# Fitting an antibody Fv to an ABM domain-containing protein

The target is a bacterial ABM domain-containing protein: MIALVVTINIKPGFKDQFMASMMGDARGSNNDEPGCLRFDVLQDNEDENQIHLYEIYKDDAAVEAHRNAPHYVKWREECKDWFATENVRRLATPVYPPPEKWEKRAPVD

The starting binder is an antibody Fv: VH: QVQLVQSGAEVKKPGASVKVSCKAFGYTFTNHILHWVRQAPGQGLEWVGWISPESATTNYAQKFQGRVTMTRDTSISTAYMELSRLRSDDTAVYYCARYHFLNRNLDIWGQGTMVTVSS VL: DIQMTQSPSSVSASVGDRVTIACRASESIDKDLNWYQQRPGKAPQLLIYAAYNLQSGVPSRFSGSGSGTDFTLTINSLQPEDFATYYCQQSYHGPTTFGGGTKLEIK

In silico complex, binder last:
Amino acid sequence: MIALVVTINIKPGFKDQFMASMMGDARGSNNDEPGCLRFDVLQDNEDENQIHLYEIYKDDAAVEAHRNAPHYVKWREECKDWFATENVRRLATPVYPPPEKWEKRAPVD
Amino acid sequence: QVQLVQSGAEVKKPGASVKVSCKAFGYTFTNHILHWVRQAPGQGLEWVGWISPESATTNYAQKFQGRVTMTRDTSISTAYMELSRLRSDDTAVYYCARYHFLNRNLDIWGQGTMVTVSS
Amino acid sequence: DIQMTQSPSSVSASVGDRVTIACRASESIDKDLNWYQQRPGKAPQLLIYAAYNLQSGVPSRFSGSGSGTDFTLTINSLQPEDFATYYCQQSYHGPTTFGGGTKLEIK
Repeated sequence: MIALVVTINIKPGFKDQFMASMMGDARGSNNDEPGCLRFDVLQDNEDENQIHLYEIYKDDAAVEAHRNAPHYVKWREECKDWFATENVRRLATPVYPPPEKWEKRAPVD
Repeated sequence: QVQLVQSGAEVKKPGASVKVSCKAFGYTFTNHILHWVRQAPGQGLEWVGWISPESATTNYAQKFQGRVTMTRDTSISTAYMELSRLRSDDTAVYYCARYHFLNRNLDIWGQGTMVTVSS
Repeated sequence: DIQMTQSPSSVSASVGDRVTIACRASESIDKDLNWYQQRPGKAPQLLIYAAYNLQSGVPSRFSGSGSGTDFTLTINSLQPEDFATYYCQQSYHGPTTFGGGTKLEIK
């Protein structure tokens, strides 16, 4: 089981376009990827142009499935010029809850 | 040290099968997808497929679909690639390579296993 | 599938020369391009990832550049140990694919 914690700095002036595209990737990941157990988009409370992603995948194969999914590829292409900096990505192993207690989240509109 | 050690060279007749092993050392075997890549004599690199050691999930190149089977034994940190119904054009060096998940590259390669298919 | 085309297929150069090798993708792959070095009789070794990042232990005379469809590998001040074949690889999506290779021969 893999946790991916991502911090994204959006170019000033592109927040609305970025967030619209980001919701497509988030809904696709949560609803259409059996191996994606969580895909949370979090607004930073101090920087309006910074967001955090909290992603949980069953395994490394599930992450590869996400990276090949049409909603992810679309998001990467649409947003490619709206990143202010390189994304900060942290790979982690879920410790609590234990892996056998994770269930995939129900679809969310 | 982090390394991948493969089984020795194989000589096979057409129609036979071959099973190549790849044993991991120095890292947590289940944390990395393993790729299999082959190279015919004097030719470039050709992707065969990958396996997740954690879930046993596989992904095969279309060319090999139906002839290749990738498995693993997590108790001995070993992956396997089996190729059936061998033809002379399957003669190649077969490599296993460790996938670096964040950087999306093949950062550690096995030494290669020569498989020769001849009449 | 994304096709990767390398040029030239071979190049001869002298020690101390600067050499460039090109790789072109059939569609945009952003910066998801890796370079591998394969010395004669040896397994490939990762040289550069994400178009321009040197793998740990790779000499600074190697550099990569490009994004989208056109990429280059540059070797400054060619050394005798750089005699090898170089492969590019896309890791953007779909089945990963390799370029056909560029054989670097030392005069």

The site centres on a helical stretch of the target carrying D60, A61, V63, E64, R67 and N68. Around it lie the helical residues V73 and R76, the strand residues I2, R89 and L91, and the loop residues D59 and E86. The heavy chain covers the region from D59 to R67 and reaches the strands, while the light chain meets N68, R76 and E86.

Binder residues are always marked heavy or light, and unmarked residues belong to the target. Numbering runs sequentially along each chain and follows no antibody scheme. All structures and binding outcomes here are computed, and none is measured. Each candidate is made from the running best, which at first is the starting design.

## The heavy-chain loops over D59 to R67

Candidate 1 is heavy S52Y, in CDR-H2, where the serine donates a hydrogen bond to D60. When this edit goes into the binder, predicted affinity falls sharply, and the serine stays. The variant cannot be placed reliably on the target, so its contacts are unknown. A plausible reading is that a position suited to a small hydroxyl group has no room for a phenol ring.

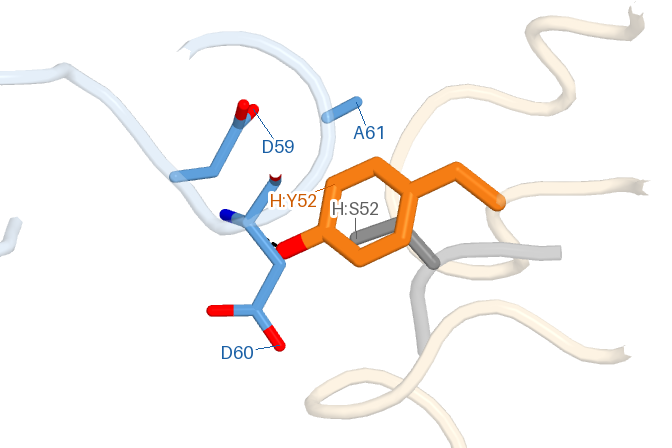
Heavy S52Y beside D59, D60 and A61, with the old side chain in gray, the new one in orange and target residues in blue. The close-ups each come from a single predicted structure, whose polar contacts are dashed; the text goes by what most predictions agree on, which may be fewer bonds.

Candidate 2 is heavy F101L, in CDR-H3. The phenylalanine rests against I2, V63 and L91, and its backbone hydrogen-bonds to R67. Against the running best, the edit is predicted to give a far better binder, and it is carried forward. Leucine keeps V63, L91 and the backbone bond, and touches D60 in place of I2, while heavy I33 loses its backbone bond to D60. The smaller, branched side chain probably fits this largely hydrophobic patch more comfortably than a flat ring.

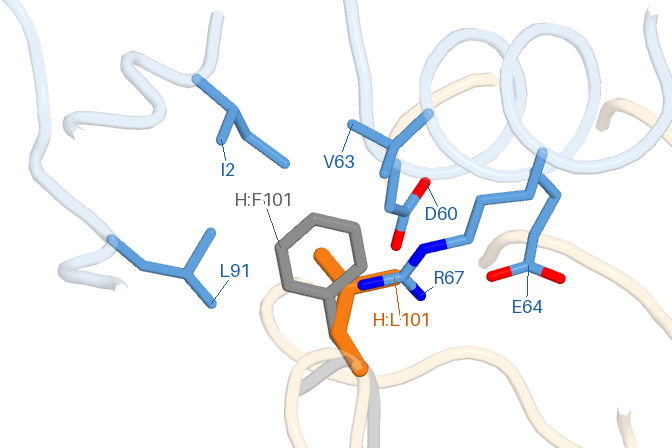
Heavy F101L among target I2, D60, V63, R67 and L91.

Candidate 3 is heavy Y99H/L101F. The tyrosine lies against E64 and hydrogen-bonds to it, and the leucine holds the patch just described. Modelled binding worsens greatly, and neither edit is kept. Histidine retains the hydrogen bond but not the packing, and phenylalanine returns to I2 without the backbone bond to R67. Heavy L102 leaves L91, although heavy R104 gains a salt bridge with E64. Undoing the previous gain could explain much of the loss, so the histidine's share is unknown.

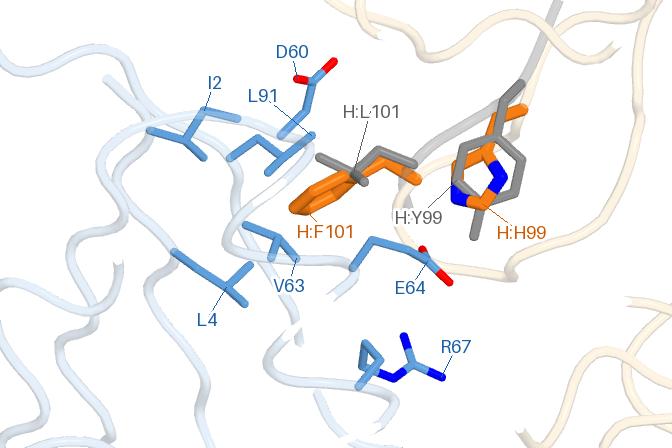
Heavy Y99H/L101F with target I2, V63, E64, R67 and L91.

Candidate 4 is heavy S55K, replacing a CDR-H2 serine that touches D59 and hydrogen-bonds to it. As a variant of the running best, it is expected to bind about equally well, and it is set aside. Lysine forms a salt bridge with D59, but neighbouring heavy E54 loses its contacts with M1 and D59, along with its close approach to D60. The new ion pair may simply replace interactions of similar worth.

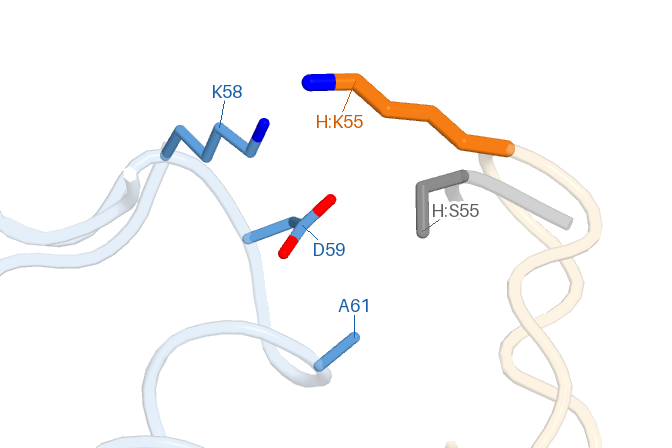
Heavy S55K near target K58, D59 and A61.

## The polar edges of the site

Candidate 5 is heavy N31S/light D30E. The asparagine, in CDR-H1, only grazes D60, whereas the aspartate, in CDR-L1, lies against R76 in a salt bridge. The prediction is weaker binding, and the running best stands. Serine remains marginal, and glutamate keeps the salt bridge but loses the packing, while light K31 comes into contact with E86. The longer acid may fit R76 less snugly, but the cost cannot be assigned to either edit alone.

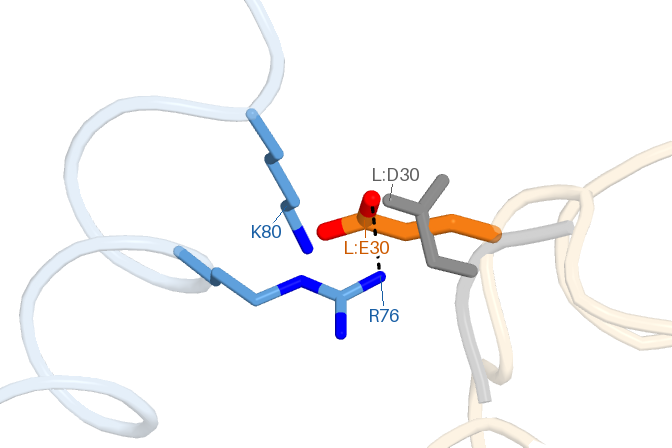
Light D30E with target R76 and K80.

Candidate 6 is heavy E54K/light D32G. The CDR-H2 glutamate hydrogen-bonds to the backbone of M1, touches D59 and sits near the like charge of D60, and the CDR-L1 aspartate pairs with R76. With both edits in the binder, computed affinity roughly holds, and neither is adopted. Lysine keeps only the D59 contact, glycine makes no stable contact, and light H93 leaves V73. Relief of repulsion at D60 may offset the lost salt bridge, or both positions may matter little.

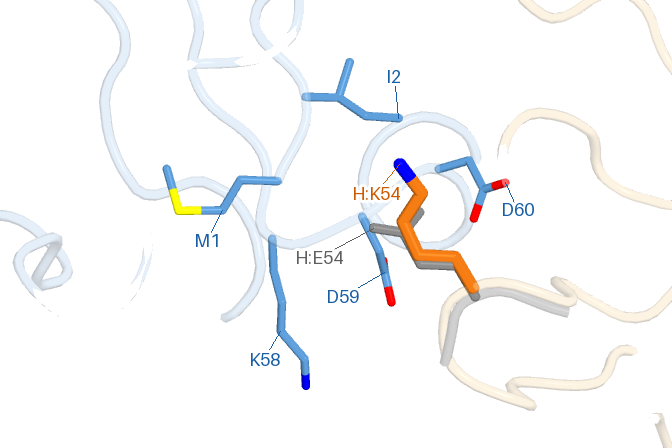
Heavy E54K near target M1, D59 and D60.

Candidate 7 is light H93E, in CDR-L3, where the histidine leans on V73. Against the running best, the edit is predicted to leave a poorer binder, and it is dropped. Glutamate loses V73 and merely brushes N68. A carboxylate is costly to withdraw from water, and here it seems to find no partner to repay that cost.

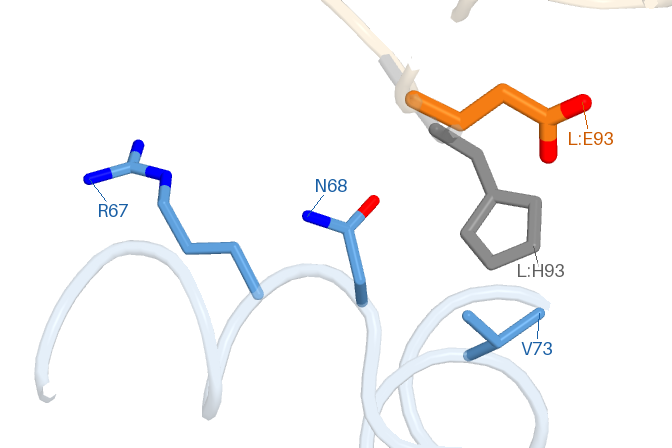
Light H93E beside target R67, N68 and V73.

## Side chains facing A61, E86 and the strands

Candidate 8 is heavy W50L. This CDR-H2 tryptophan lies across A61 and E64 on the helix. Predicted binding worsens markedly, so the tryptophan remains. Leucine makes no lasting contact with the target, and light H93 again loses V73. Because alanine is so small, covering the helix here probably takes a broad side chain with more reach than leucine has.

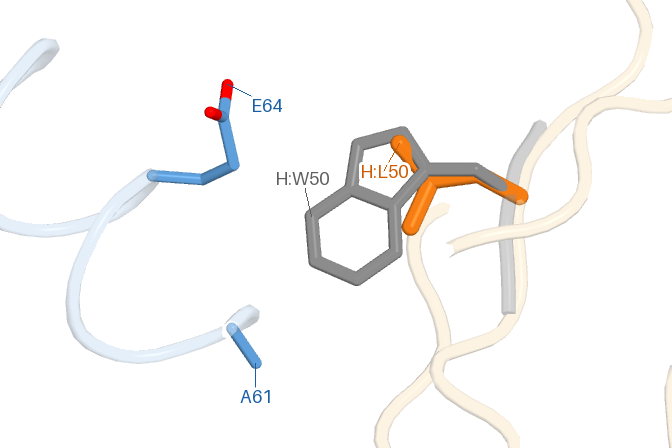
Heavy W50L opposite target A61 and E64.

Candidate 9 is light Y52F, in CDR-L2, which removes the hydroxyl from a tyrosine hydrogen-bonded to E86. This variant is modelled as about as effective a binder as the running best, which is retained. Phenylalanine hardly reaches E86. The bond appears to contribute little, as is common where water can satisfy both partners.

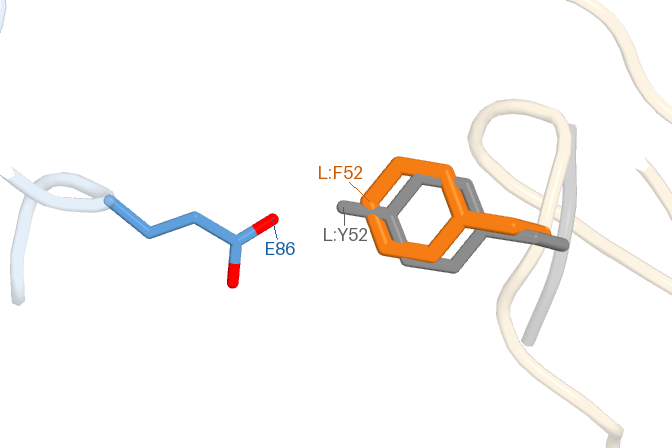
Light Y52F with target E86.

Candidate 10 is heavy T57L/L102W. The CDR-H2 threonine touches A61, and the CDR-H3 leucine lies against R89 and L91 on a strand. The prediction is greatly weakened binding, and both edits are discarded. No dependable arrangement of the complex emerges, so contacts cannot explain the result. Both edits enlarge residues already in contact with the target, which suggests crowding at one position or both.

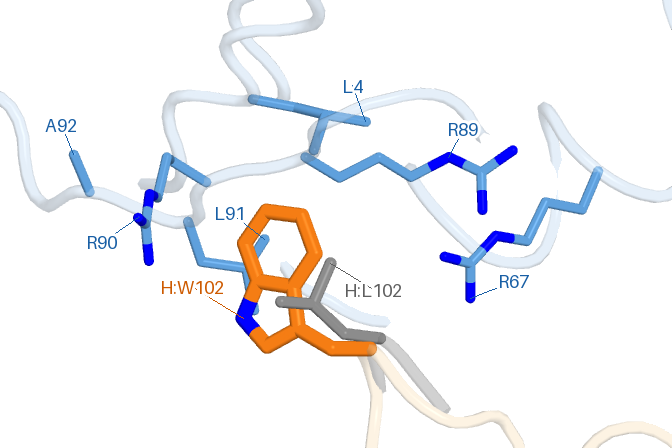
Heavy L102W, overlaid on the running best's pose, with target L4, R67, R89 and L91.

Candidate 11 is heavy W50K, another replacement for the tryptophan spanning A61 and E64. When lysine takes its place, predicted affinity falls steeply, and the edit is not kept. Despite its opposite charge, lysine only skims E64. Heavy L101 gains contact with E64, and light H93 loses V73. Together with the leucine variant, this suggests that the position depends on the broad indole surface, for which neither an aliphatic group nor a positive charge substitutes.

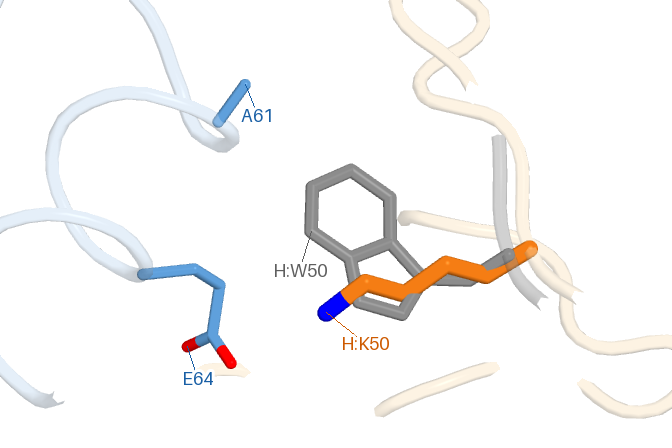
Heavy W50K opposite target A61 and E64.

## The light-chain loops at R76, E86 and N68

Candidate 12 is light D30Q, which removes the charge from the residue lying against R76 in a salt bridge. Against the running best, it is predicted to leave binding essentially unchanged, and the aspartate stays. Glutamine still rests on R76 and hydrogen-bonds to both its side chain and its backbone, while heavy L101 picks up E64. A close polar fit therefore seems to serve as well as a formal charge.

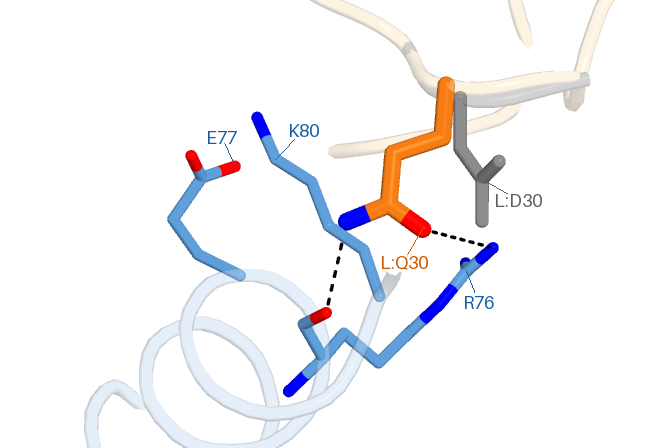
Light D30Q with target R76, E77 and K80.

Candidate 13 is light N53K/G94S. The CDR-L2 asparagine has no persistent target contact, and the CDR-L3 glycine bonds to N68 through its backbone. Computed binding improves, and the pair joins the running best. Lysine forms a salt bridge with E86, and serine preserves the backbone bond. Heavy L101 also gains E64, and light H93 moves off V73. The new ion pair is the most visible explanation, but serine could also help by restricting the loop, and neither edit is tested alone.

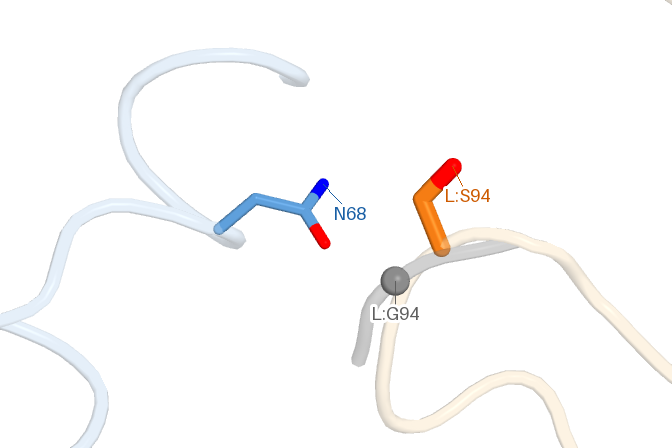
Light G94S beside target N68.

Candidate 14 is light H93L. In the new running best, this histidine touches N68 and hydrogen-bonds to it. The variant is predicted to be a stronger binder, and it becomes the running best. Leucine stays against N68 without the hydrogen bond, and heavy L101 gives up E64. The contacts alone do not explain the gain. Given the poorer result with glutamate, though on an earlier background, the position may prefer an uncharged side chain that sheds water easily.

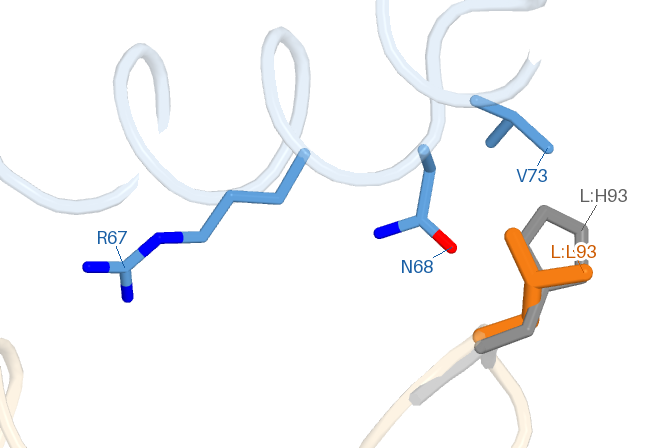
Light H93L beside target R67, N68 and V73.

## The tip of CDR-H2 at D59 and D60

Candidate 15 is heavy S55R, replacing the serine that hydrogen-bonds to D59. The prediction is little change in binding, so the serine is retained. Arginine forms a salt bridge with D59 and lies along K58. Heavy I33 regains its backbone bond to D60, while heavy E54 loses its bond to M1 and its proximity to D60. As with lysine here, a positive charge seems to exchange one set of interactions for another without net benefit.

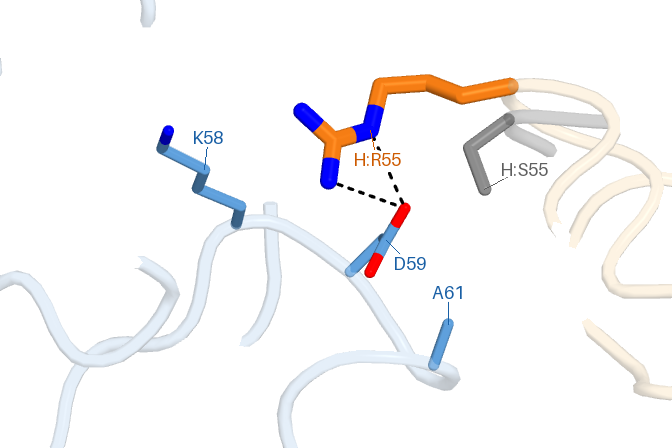
Heavy S55R near target K58, D59 and A61.

Candidate 16 is heavy E54S. The glutamate bonds to the M1 backbone and touches D59, with its charge close to that of D60. When serine goes in, expected affinity holds about level, and the running best is unchanged. Serine trades those interactions for a hydrogen bond to D60. Lost contacts and relieved repulsion plausibly balance, in keeping with the neutral result for the pair that included lysine here.

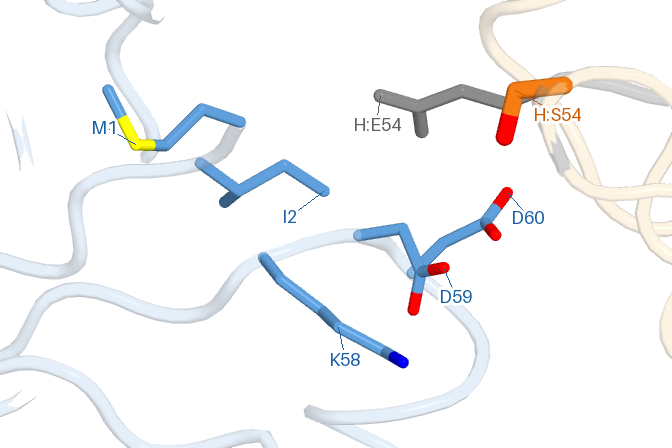
Heavy E54S near target M1, D59 and D60.

## The interface as a whole

The best design overall is candidate 14, which carries heavy F101L and light N53K/H93L/G94S: VH: QVQLVQSGAEVKKPGASVKVSCKAFGYTFTNHILHWVRQAPGQGLEWVGWISPESATTNYAQKFQGRVTMTRDTSISTAYMELSRLRSDDTAVYYCARYHLLNRNLDIWGQGTMVTVSS VL: DIQMTQSPSSVSASVGDRVTIACRASESIDKDLNWYQQRPGKAPQLLIYAAYKLQSGVPSRFSGSGSGTDFTLTINSLQPEDFATYYCQQSYLSPTTFGGGTKLEIK

It is predicted to bind far better than the starting design, and its interface is modelled with confidence.

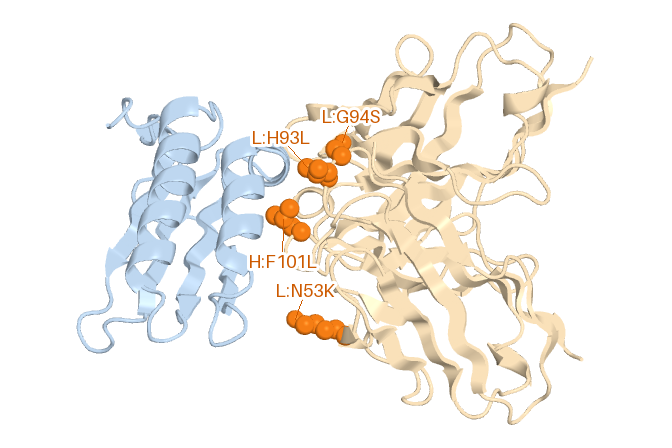
The whole final complex, with the target in pale blue, the binder in pale orange and side chains that differ from the start as orange spheres.

The predictions favor a closely fitted heavy-chain core. Tryptophan at heavy 50 covers A61 and E64, leucine suits heavy 101 better than phenylalanine against V63 and L91, and a small serine at heavy 52 meets D60. Heavy T57, Y99 and L102 are reasonable to preserve, although each is altered only alongside another edit. On the light chain, the predictions favor leucine at 93 against N68, the pairing of lysine at 53 near E86 with serine at 94, and a snug polar partner for R76, either aspartate or glutamine, at 30.

Heavy 54, heavy 55 and light 52 tolerate the substitutions tried, and an added salt bridge to D59 brings no predicted gain. The changes to avoid, on these predictions, are a bulky ring at heavy 52 or 101, enlarging heavy 57 and 102 together, an acid at light 93, and loss of the indole at heavy 50.